Student: What is the target, and where does the binder sit on it?

Tutor: It is a transglycosylase SLT domain-containing protein from Gammaproteobacteria, possibly just one domain of it. The site spans helices and loops, mixing hydrophobic side chains with charged ones. Every structure and binding outcome here is a computed prediction, not an assay result.

Student: The target sequence is: MKGVAFGISLSLIPLSSMAADCFDMAGRDYKIDPDLLRAISWQESRFKIDAIGRNPVTGYGSGLMQIDSQHFNELSRYGIKPDHLLSDACLNIYTGAYYLAQA

The starting binder, a nanobody numbered sequentially rather than by an antibody scheme, is: QVQLVESGGGLVQAGDSLRLACAASGITSSILEMGWFRQAPGKEREYIARIFIAIGSAYYADSVKGRYTISRDNAKNTAYLQMNSLKPEDTANYYCAAKDRSNTDVDFGSFDYWGQGTQVTVSS

Structure prediction before any mutation:
């Protein structure tokens, strides 16, 4: 279902050119529609790379895709620290796509 | 399917540097990440580093941060591990690993393909 407003809303919001490319790259790599990834990022963070959203059950979400803090111990074991998820837009998008591909 | 072959191991002195290479062959276009692990005798396998192939972002275990660098050459389907300031406790068998796009394991650290390993021995 190719919604009428979806792509228009994304085009009106400033994104770094690097972050925009990473939705396409992650979508290709994880076989997820890049526009779905953009829609999630808009819904979760309004494309704000350093967004923090409260989650009363699991703590909080971090960055563009609002990576849930419940994953932080696992990610940290492999060198991906919470600060990376707030500063590296491409990492955040790839991490979100990884967890989305599992659902 | 993918095959991984490590090279570059050997015997070195404490303080030396060594560069490992991992050449991937087969259907490599499906590889999303490559990484390095090591295993010393009598110990569990230890994560060292990983690199996201498409974006080049690299991440490291705390035990080697600042001394090791992972990189990749996408044209050669090869990942490298540059190891500097080596210590005797870095002595281990070093394994290359790759994560395929079809991996649906809930464990973020799950990797699908593994090399046979290359031995690194650091003498004092």
């Amino acid at each position: 279902m190719k919604g009428v407003a979806f792509g228009i809303s994304l085009s009106l919001i400033p994104l770094s050119s690097m972050a925009a490319d990473c939705f396409d790259m992650a979508g290709r790599d994880y076989k997820i529609d890049p526009d779905l990834l953009r829609a999630i990022s808009w819904q979760e963070s309004r494309f704000k790379i350093d967004a923090i959203g409260r989650n009363p059950v699991t703590g909080y979400g971090s960055g563009l895709m609002q990576i849930d803090s419940q994953h932080f111990n696992e990610l940290s074991r492999y060198g991906i620290k919470p600060d990376h998820l707030l500063s590296d837009a491409c990492l955040n998008i790839y991490t979100g796509a990884y967890y989305l591909a599992q659902a | 399917q993918v095959q991984l072959v490590e090279s570059g191991g050997g015997l070195v002195q404490a303080g030396d540097s060594l560069r490992l290479a991992c050449a991937a062959s087969g259907i490599t276009s499906s590889i999303l990440e490559m990484g390095w692990f090591r295993q010393a005798p009598g110990k569990e396998r230890e994560y060292i580093a990983r690199i996201f192939i498409a974006i080049g972002s690299a991440y490291y275990a705390d035990s080697v941060k600042g001394r090791y660098t992972i990189s990749r050459d996408n044209a050669k389907n090869t990942a490298y591990l540059q190891m500097n300031s080596l210590k005797p406790e870095d002595t281990a068998n070093y394994y290359c690993a790759a994560k395929d796009r079809s991996n649906t394991d809930v464990d973020f650290g799950s990797f699908d393909y593994w090399g046979q390993g290359t031995q690194v021995t650091v003498s004092s």

How do they meet?

Tutor: In the binder's CDR2, Phe52, Ile55 and Tyr59 cover a patch including target Ile80, Leu91 and Tyr94. In CDR3, Phe108 lies against target Leu75, Ile80 and Tyr98. This is our initial baseline.

Student: Is the candidate with A54Y and K99Y predicted to bind more poorly than the baseline?

Tutor: Yes, more poorly. Ala54 in CDR2 only grazes target Met25, Asp29 and Tyr94, and Lys99 in CDR3 grazes target Tyr98. Tyrosines may be too bulky there, but the candidate has no reliable pose, so its contacts are unknown.

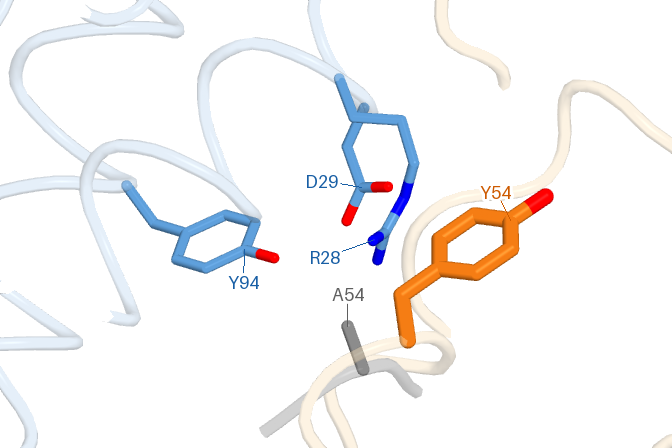
A54Y near target Arg28, Asp29 and Tyr94, with the old side chain gray, the new one orange and target residues blue. Dashes in these pictures mark polar contacts in a single prediction; the text goes by what most predictions agree on, which may be fewer bonds.

Student: With K99R and F108R, does the modelled binder become less sticky?

Tutor: Yes, less sticky. K99R keeps its charge, while F108R puts a charge where a ring meets target Leu75, Tyr78 and Ile80. Burying it would probably be costly, though no dependable structure shows this.

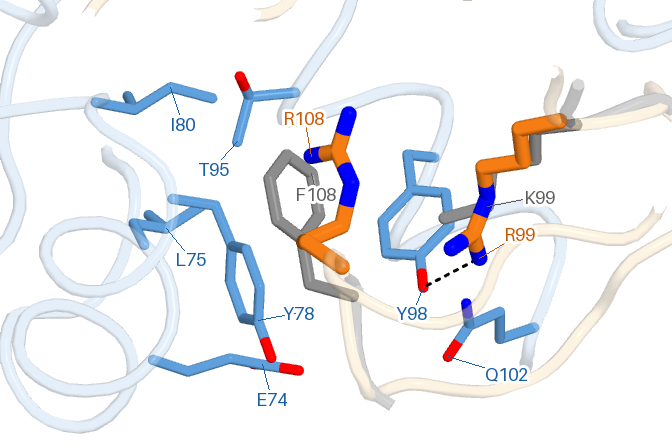
F108R and K99R beside target Leu75, Tyr78, Ile80 and Tyr98.

Student: Do R50N and Y59F improve predicted affinity?

Tutor: No, it drops, and the placement is uncertain. Arg50 in CDR2 only brushes target Tyr78. Binder Tyr59 hydrogen-bonds to target Asp88, and phenylalanine lacks the hydroxyl for that bond, which may contribute.

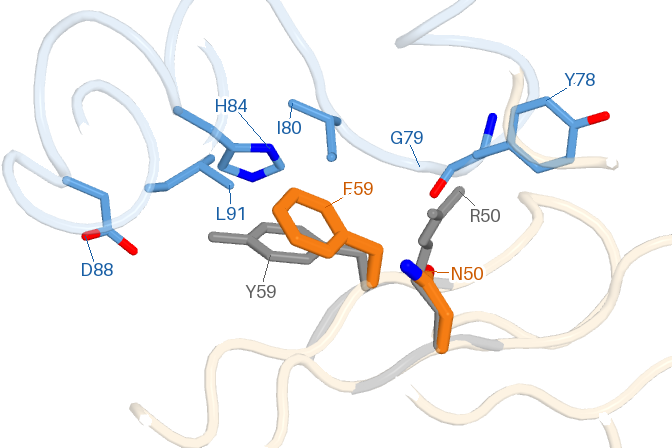
Y59F and R50N overlaid on the baseline pose, near target Tyr78, His84 and Asp88.

Student: Is binding expected to be poorer with R50Y and Y59W?

Tutor: Yes, poorer. Binder Tyr59 fits against target Gly79, Ile80, His84 and Leu91. The larger tryptophan may not reproduce both that fit and the bond to Asp88, but neither new ring can be located reliably.

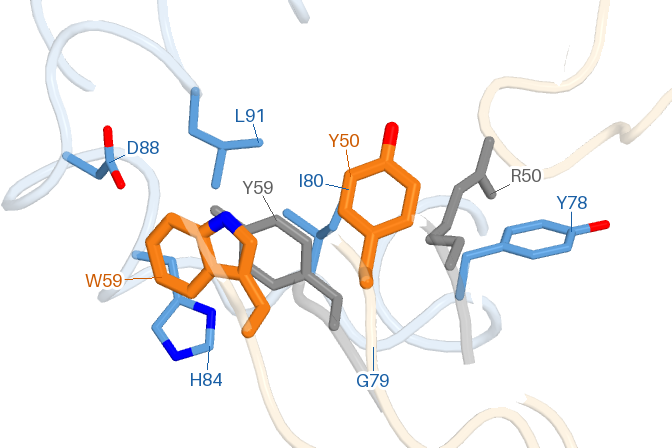
Y59W and R50Y with target Tyr78, Ile80, His84 and Asp88.

Student: Do D107N and F108W make the binder less sticky in the predictions?

Tutor: They do. In CDR3, D107N removes a negative charge near target Glu74, which ought to ease repulsion. Perhaps tryptophan overfills the space beside target Leu75 and Ile80, though the new contacts are unresolved.

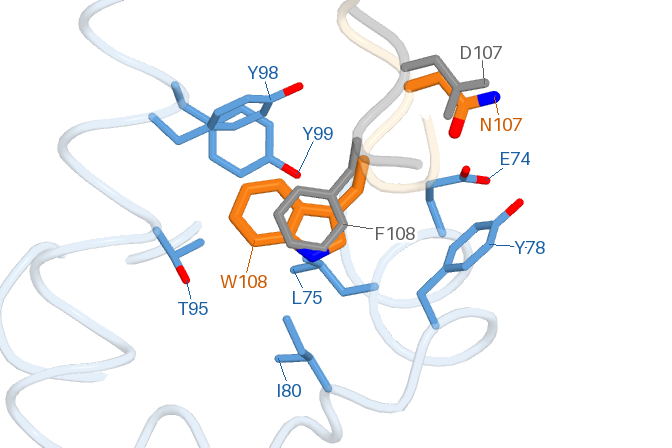
F108W and D107N near target Glu74, Leu75, Ile80 and Tyr98.

Student: Does computed affinity improve with S57T and Y59F?

Tutor: No, it falls, with no clear binding geometry. Binder Ser57 and Tyr59 both hydrogen-bond to target Asp88. Threonine adds a methyl beside one hydroxyl and phenylalanine removes the other, plausibly loosening the hold on that carboxylate.

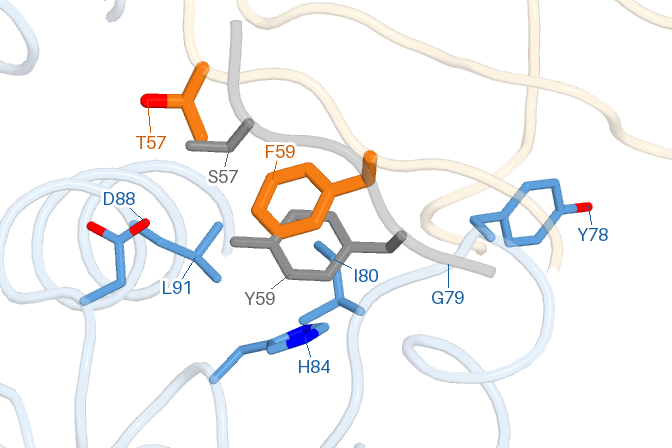
Y59F and S57T beside target His84, Asp88 and Leu91.

Student: Is the candidate with Y59E and G109V predicted to bind more weakly?

Tutor: Yes, more weakly. Glutamate replaces the ring with a negative charge near target Asp88, inviting repulsion. Gly109 in CDR3 skims target Glu74 and Tyr78, and valine may restrict that loop. Without a trustworthy pose, both are inferences.

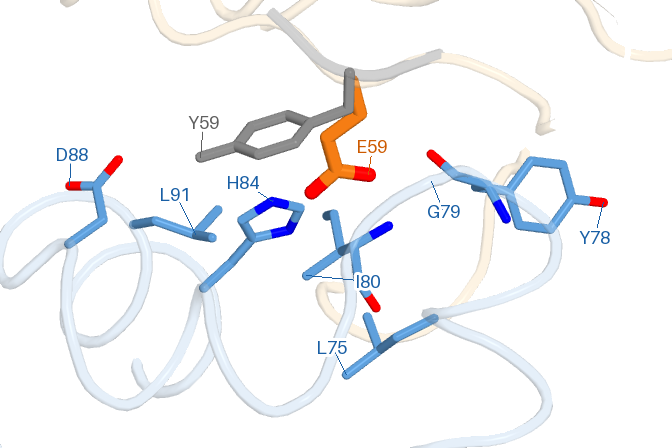
Y59E laid onto the baseline pose, with target Ile80, His84, Asp88 and Leu91.

Student: With I55D and D105S, is the modelled binder less sticky?

Tutor: Yes, and it has no settled position. Binder Ile55 rests on target Met25, Cys90 and Tyr94, a hydrophobic surface unlikely to welcome aspartate. Asp105 in CDR3 bonds to target Tyr98 and Gln102 through its backbone, which serine could in principle preserve.

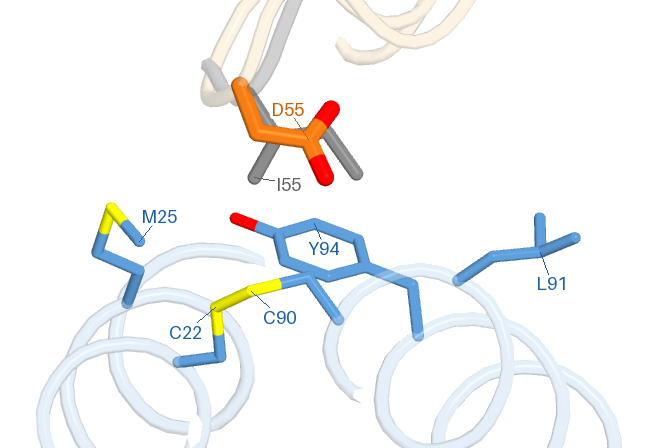
I55D overlaid on the baseline pose, near target Met25, Cys90 and Tyr94.

Student: Do R50F and R101F raise predicted affinity?

Tutor: No, they lower it. Arg101 in CDR3 hydrogen-bonds to the backbone of target Asp29 and lies against the like-charged Lys31. Phenylalanine removes the repulsion but cannot donate that bond. Losing both arginines may sacrifice useful polarity, though the new arrangement is unclear.

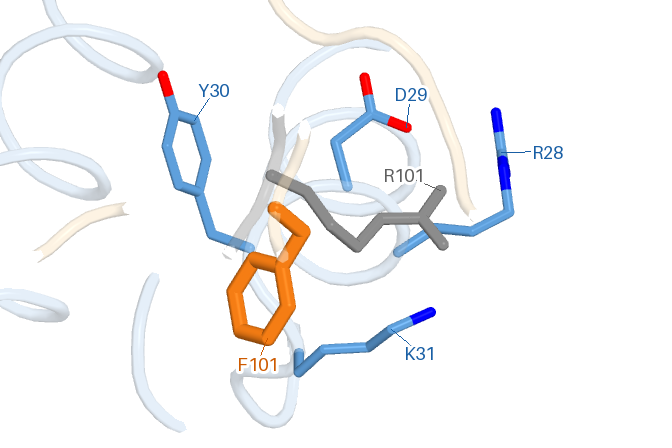
R101F beside target Asp29, Tyr30 and Lys31.

Student: Is poorer binding expected from Y59W and K99S?

Tutor: Yes, poorer, without a well-defined pose. Serine shortens a binder side chain that hardly reaches target Tyr98. Tryptophan again displaces the tyrosine bonded to target Asp88, and a loss with a different partner edit strengthens suspicion of Y59W.

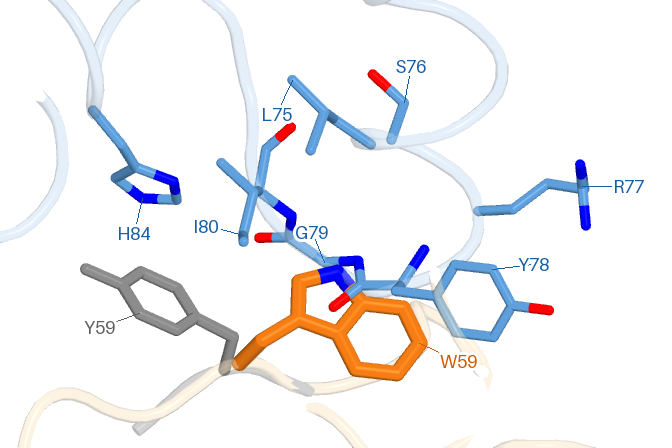
Y59W laid onto the baseline pose, near target Tyr78, Gly79, Ile80 and His84.

Student: Do A54Y and G109I leave the modelled binder less sticky?

Tutor: Yes, less sticky. Both enlarge tiny binder residues that lightly touch the target, near its Asp29 and Tyr78 respectively. Crowding or loop strain is possible, but no reliable contacts explain the result.

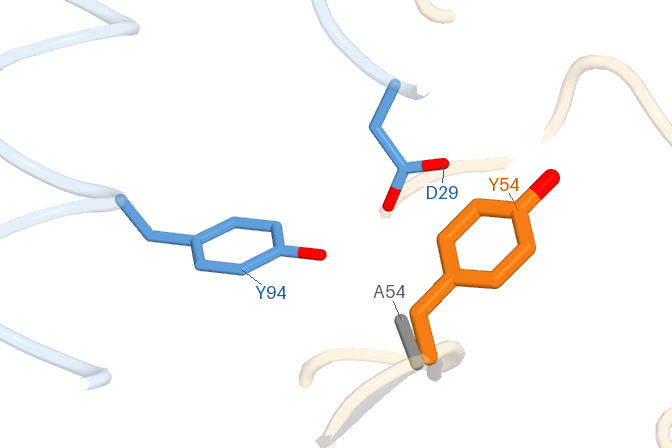
A54Y overlaid on the baseline pose, with target Asp29 and Tyr94.

Student: Does predicted affinity improve with I55F and D100R?

Tutor: Yes, greatly, and this candidate becomes the baseline. Where binder Ile55 meets target Met25, Cys90 and Tyr94, Phe55 meets Cys90, Leu91 and Tyr94. A broad nonpolar ring plausibly suits that patch. Position 100 in CDR3 has no lasting target contact before or after, but reversing its charge could act indirectly, so neither edit earns sole credit. Binder Phe108 also loses its packing against target Tyr78.

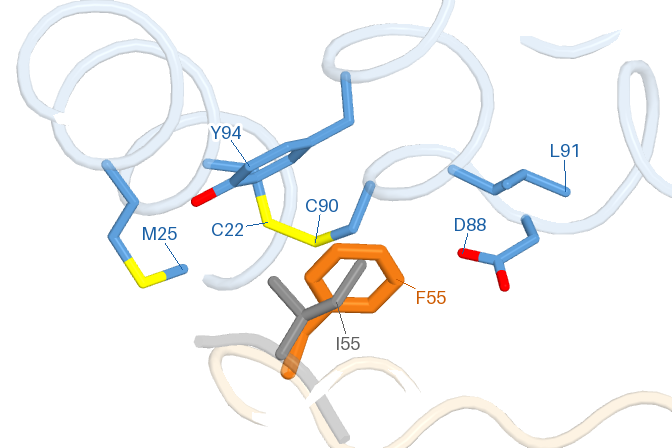
I55F among target Met25, Cys90, Leu91 and Tyr94.

Student: Are R50T and F108R predicted to give poorer binding than this baseline?

Tutor: Yes, far poorer, with no credible pose. Binder Arg50 just brushes target Tyr78 and Ile80, whereas Phe108 now nestles against target Leu75, Ile80, Thr95 and Tyr98. Arginine again seems ill suited to that largely nonpolar hollow.

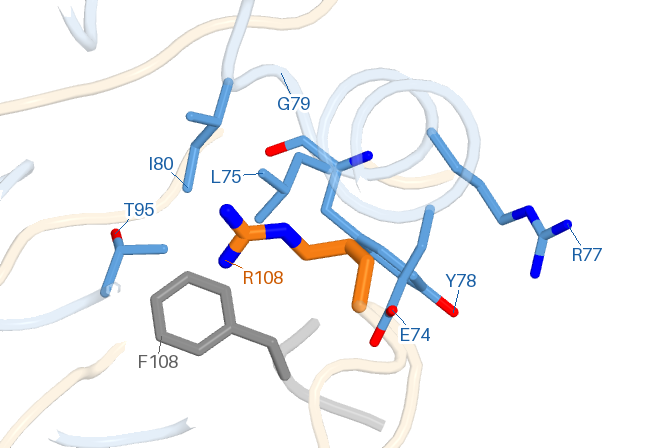
F108R laid onto the baseline pose, near target Leu75, Ile80 and Thr95.

Student: With R101K and F108M, does the modelled binder become less sticky?

Tutor: Yes, much less. In this baseline, binder Arg101 forms a salt bridge with target Asp29. Lysine keeps the charge and methionine stays hydrophobic, but both lose a flat, rigid group. Shape may therefore matter, although their contacts remain undetermined.

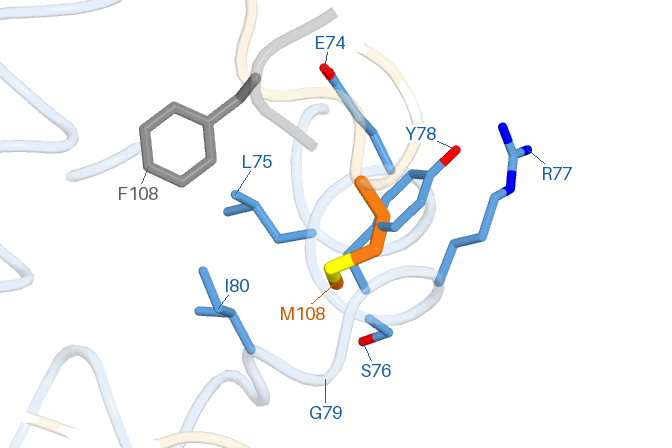
F108M overlaid on the baseline pose, beside target Leu75, Tyr78 and Ile80.

Student: Do F52H and F108N improve computed affinity?

Tutor: No, it drops sharply, and the placement is doubtful. Binder Phe52 leans on target Leu91, and Phe108 on target Leu75 and Ile80. Smaller, more polar replacements probably cover these greasy side chains less well.

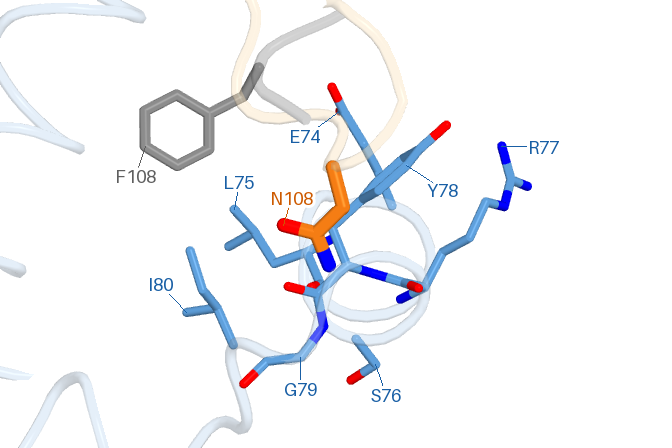
F108N laid onto the baseline pose, with target Glu74, Leu75 and Ile80.

Student: Is the candidate with F55M and Y59G expected to bind more poorly?

Tutor: Yes, far more poorly. The binder gives up one ring against target Cys90, Leu91 and Tyr94, and another against His84 and Leu91, along with its hydroxyl for Asp88. That likely strips away much of CDR2's grip, and no firm pose emerges.

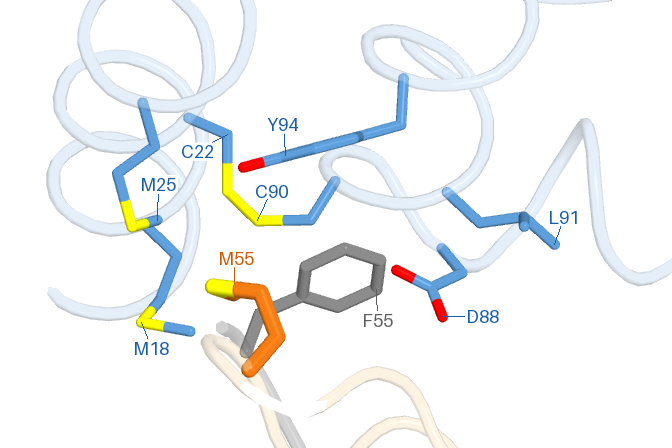
F55M overlaid on the baseline pose, near target Cys90, Leu91 and Tyr94.

Student: Do S57N and R101S make the binder less sticky in the predictions?

Tutor: Yes, much less. Serine at binder position 101 cannot form the salt bridge to target Asp29, and asparagine at 57 may be too long to keep the bond to target Asp88. The geometry is too uncertain to check.

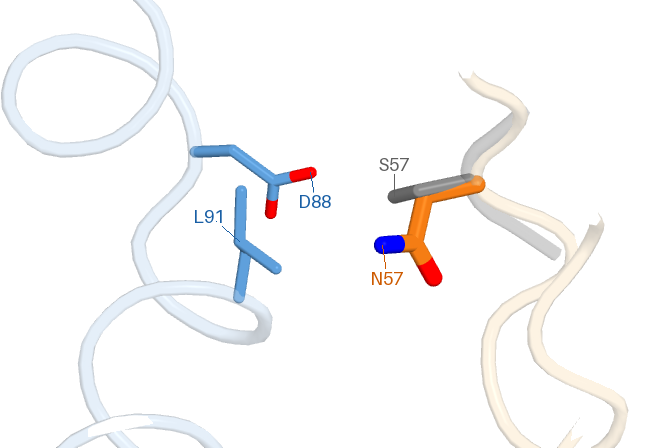
S57N laid onto the baseline pose, beside target Asp88 and Leu91.

Student: Does predicted affinity rise with F55Y and T104Y?

Tutor: No, it falls steeply, leaving no convincing pose. F55Y brings a hydroxyl to the hydrophobic patch around target Cys90, where it might lack a partner. Thr104 in CDR3 only skims target Ala101 and Gln102, and tyrosine might crowd them. Either edit could be responsible.

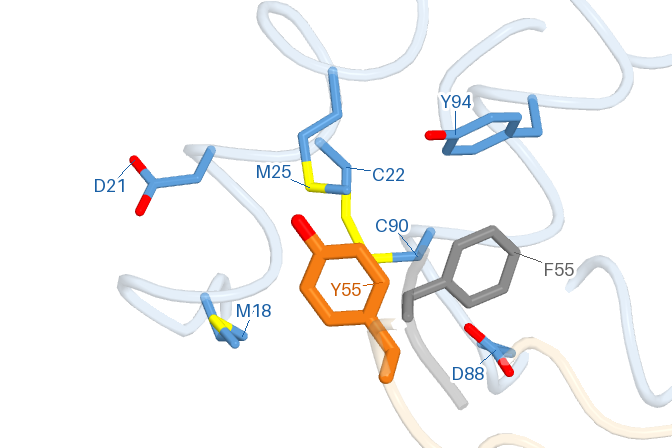
F55Y among target Cys22, Met25, Cys90 and Tyr94.

Student: Is the candidate with L32F and D107P predicted to bind more poorly?

Tutor: No, more strongly, and both edits are kept. In CDR1, Phe32 lies against target Tyr94, as Leu32 does in the baseline. Binder Asp107 sits near the like-charged target Glu74, whereas Pro107 is neutral and rests on target Tyr78. Less repulsion, new packing and a stiffer loop may all help, but their effect cannot be separated from that of L32F.

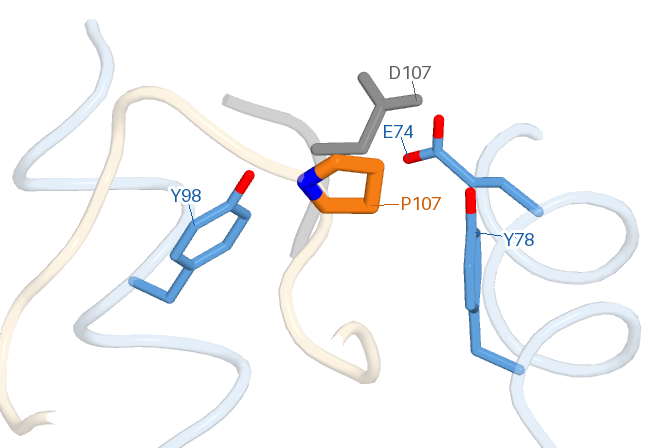
D107P near target Glu74, Tyr78 and Tyr98.

Student: Which design is best overall?

Tutor: The one carrying L32F, I55F, D100R and D107P. It is predicted to bind far better than the start, with a confidently modelled interface. Its sequence is: QVQLVESGGGLVQAGDSLRLACAASGITSSIFEMGWFRQAPGKEREYIARIFIAFGSAYYADSVKGRYTISRDNAKNTAYLQMNSLKPEDTANYYCAAKRRSNTDVPFGSFDYWGQGTQVTVSS

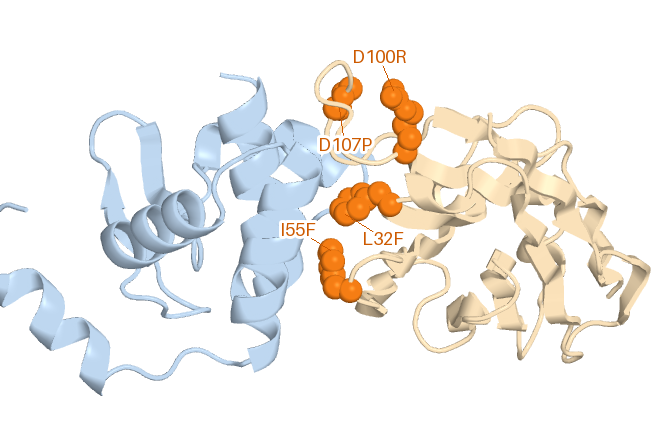
The whole final complex, with the target pale blue, the binder pale orange and side chains that differ from the start as orange spheres.

Student: What does this target want from a binder?

Tutor: The predictions favor nonpolar rings over its hydrophobic surface. Binder Phe55 covers target Cys22, Cys90, Leu91 and Tyr94, while Phe108 covers target Leu75, Ile80, Leu91, Tyr94 and Thr95. Around them, binder Phe32, Phe52, Thr104 and Pro107 meet target Tyr94, Leu91, Tyr30 and Tyr78, respectively.

They also favor matched polar partners: hydroxyls on binder Ser57 and Tyr59 for target Asp88, binder Arg101 for target Asp29, and framework Asp62 for target Lys81. Binder Arg50 adds a hydrogen bond to the backbone of target Tyr78.

They disfavor replacing binder Tyr59 or Phe108, even with similar residues, putting polar groups at 55, or adding bulk at 54 and 109. Because the edits come in pairs, each single-position preference is an inference. Overall, the predictions favor closely fitting hydrophobic side chains, bordered by hydrogen-bond donors and complementary charges.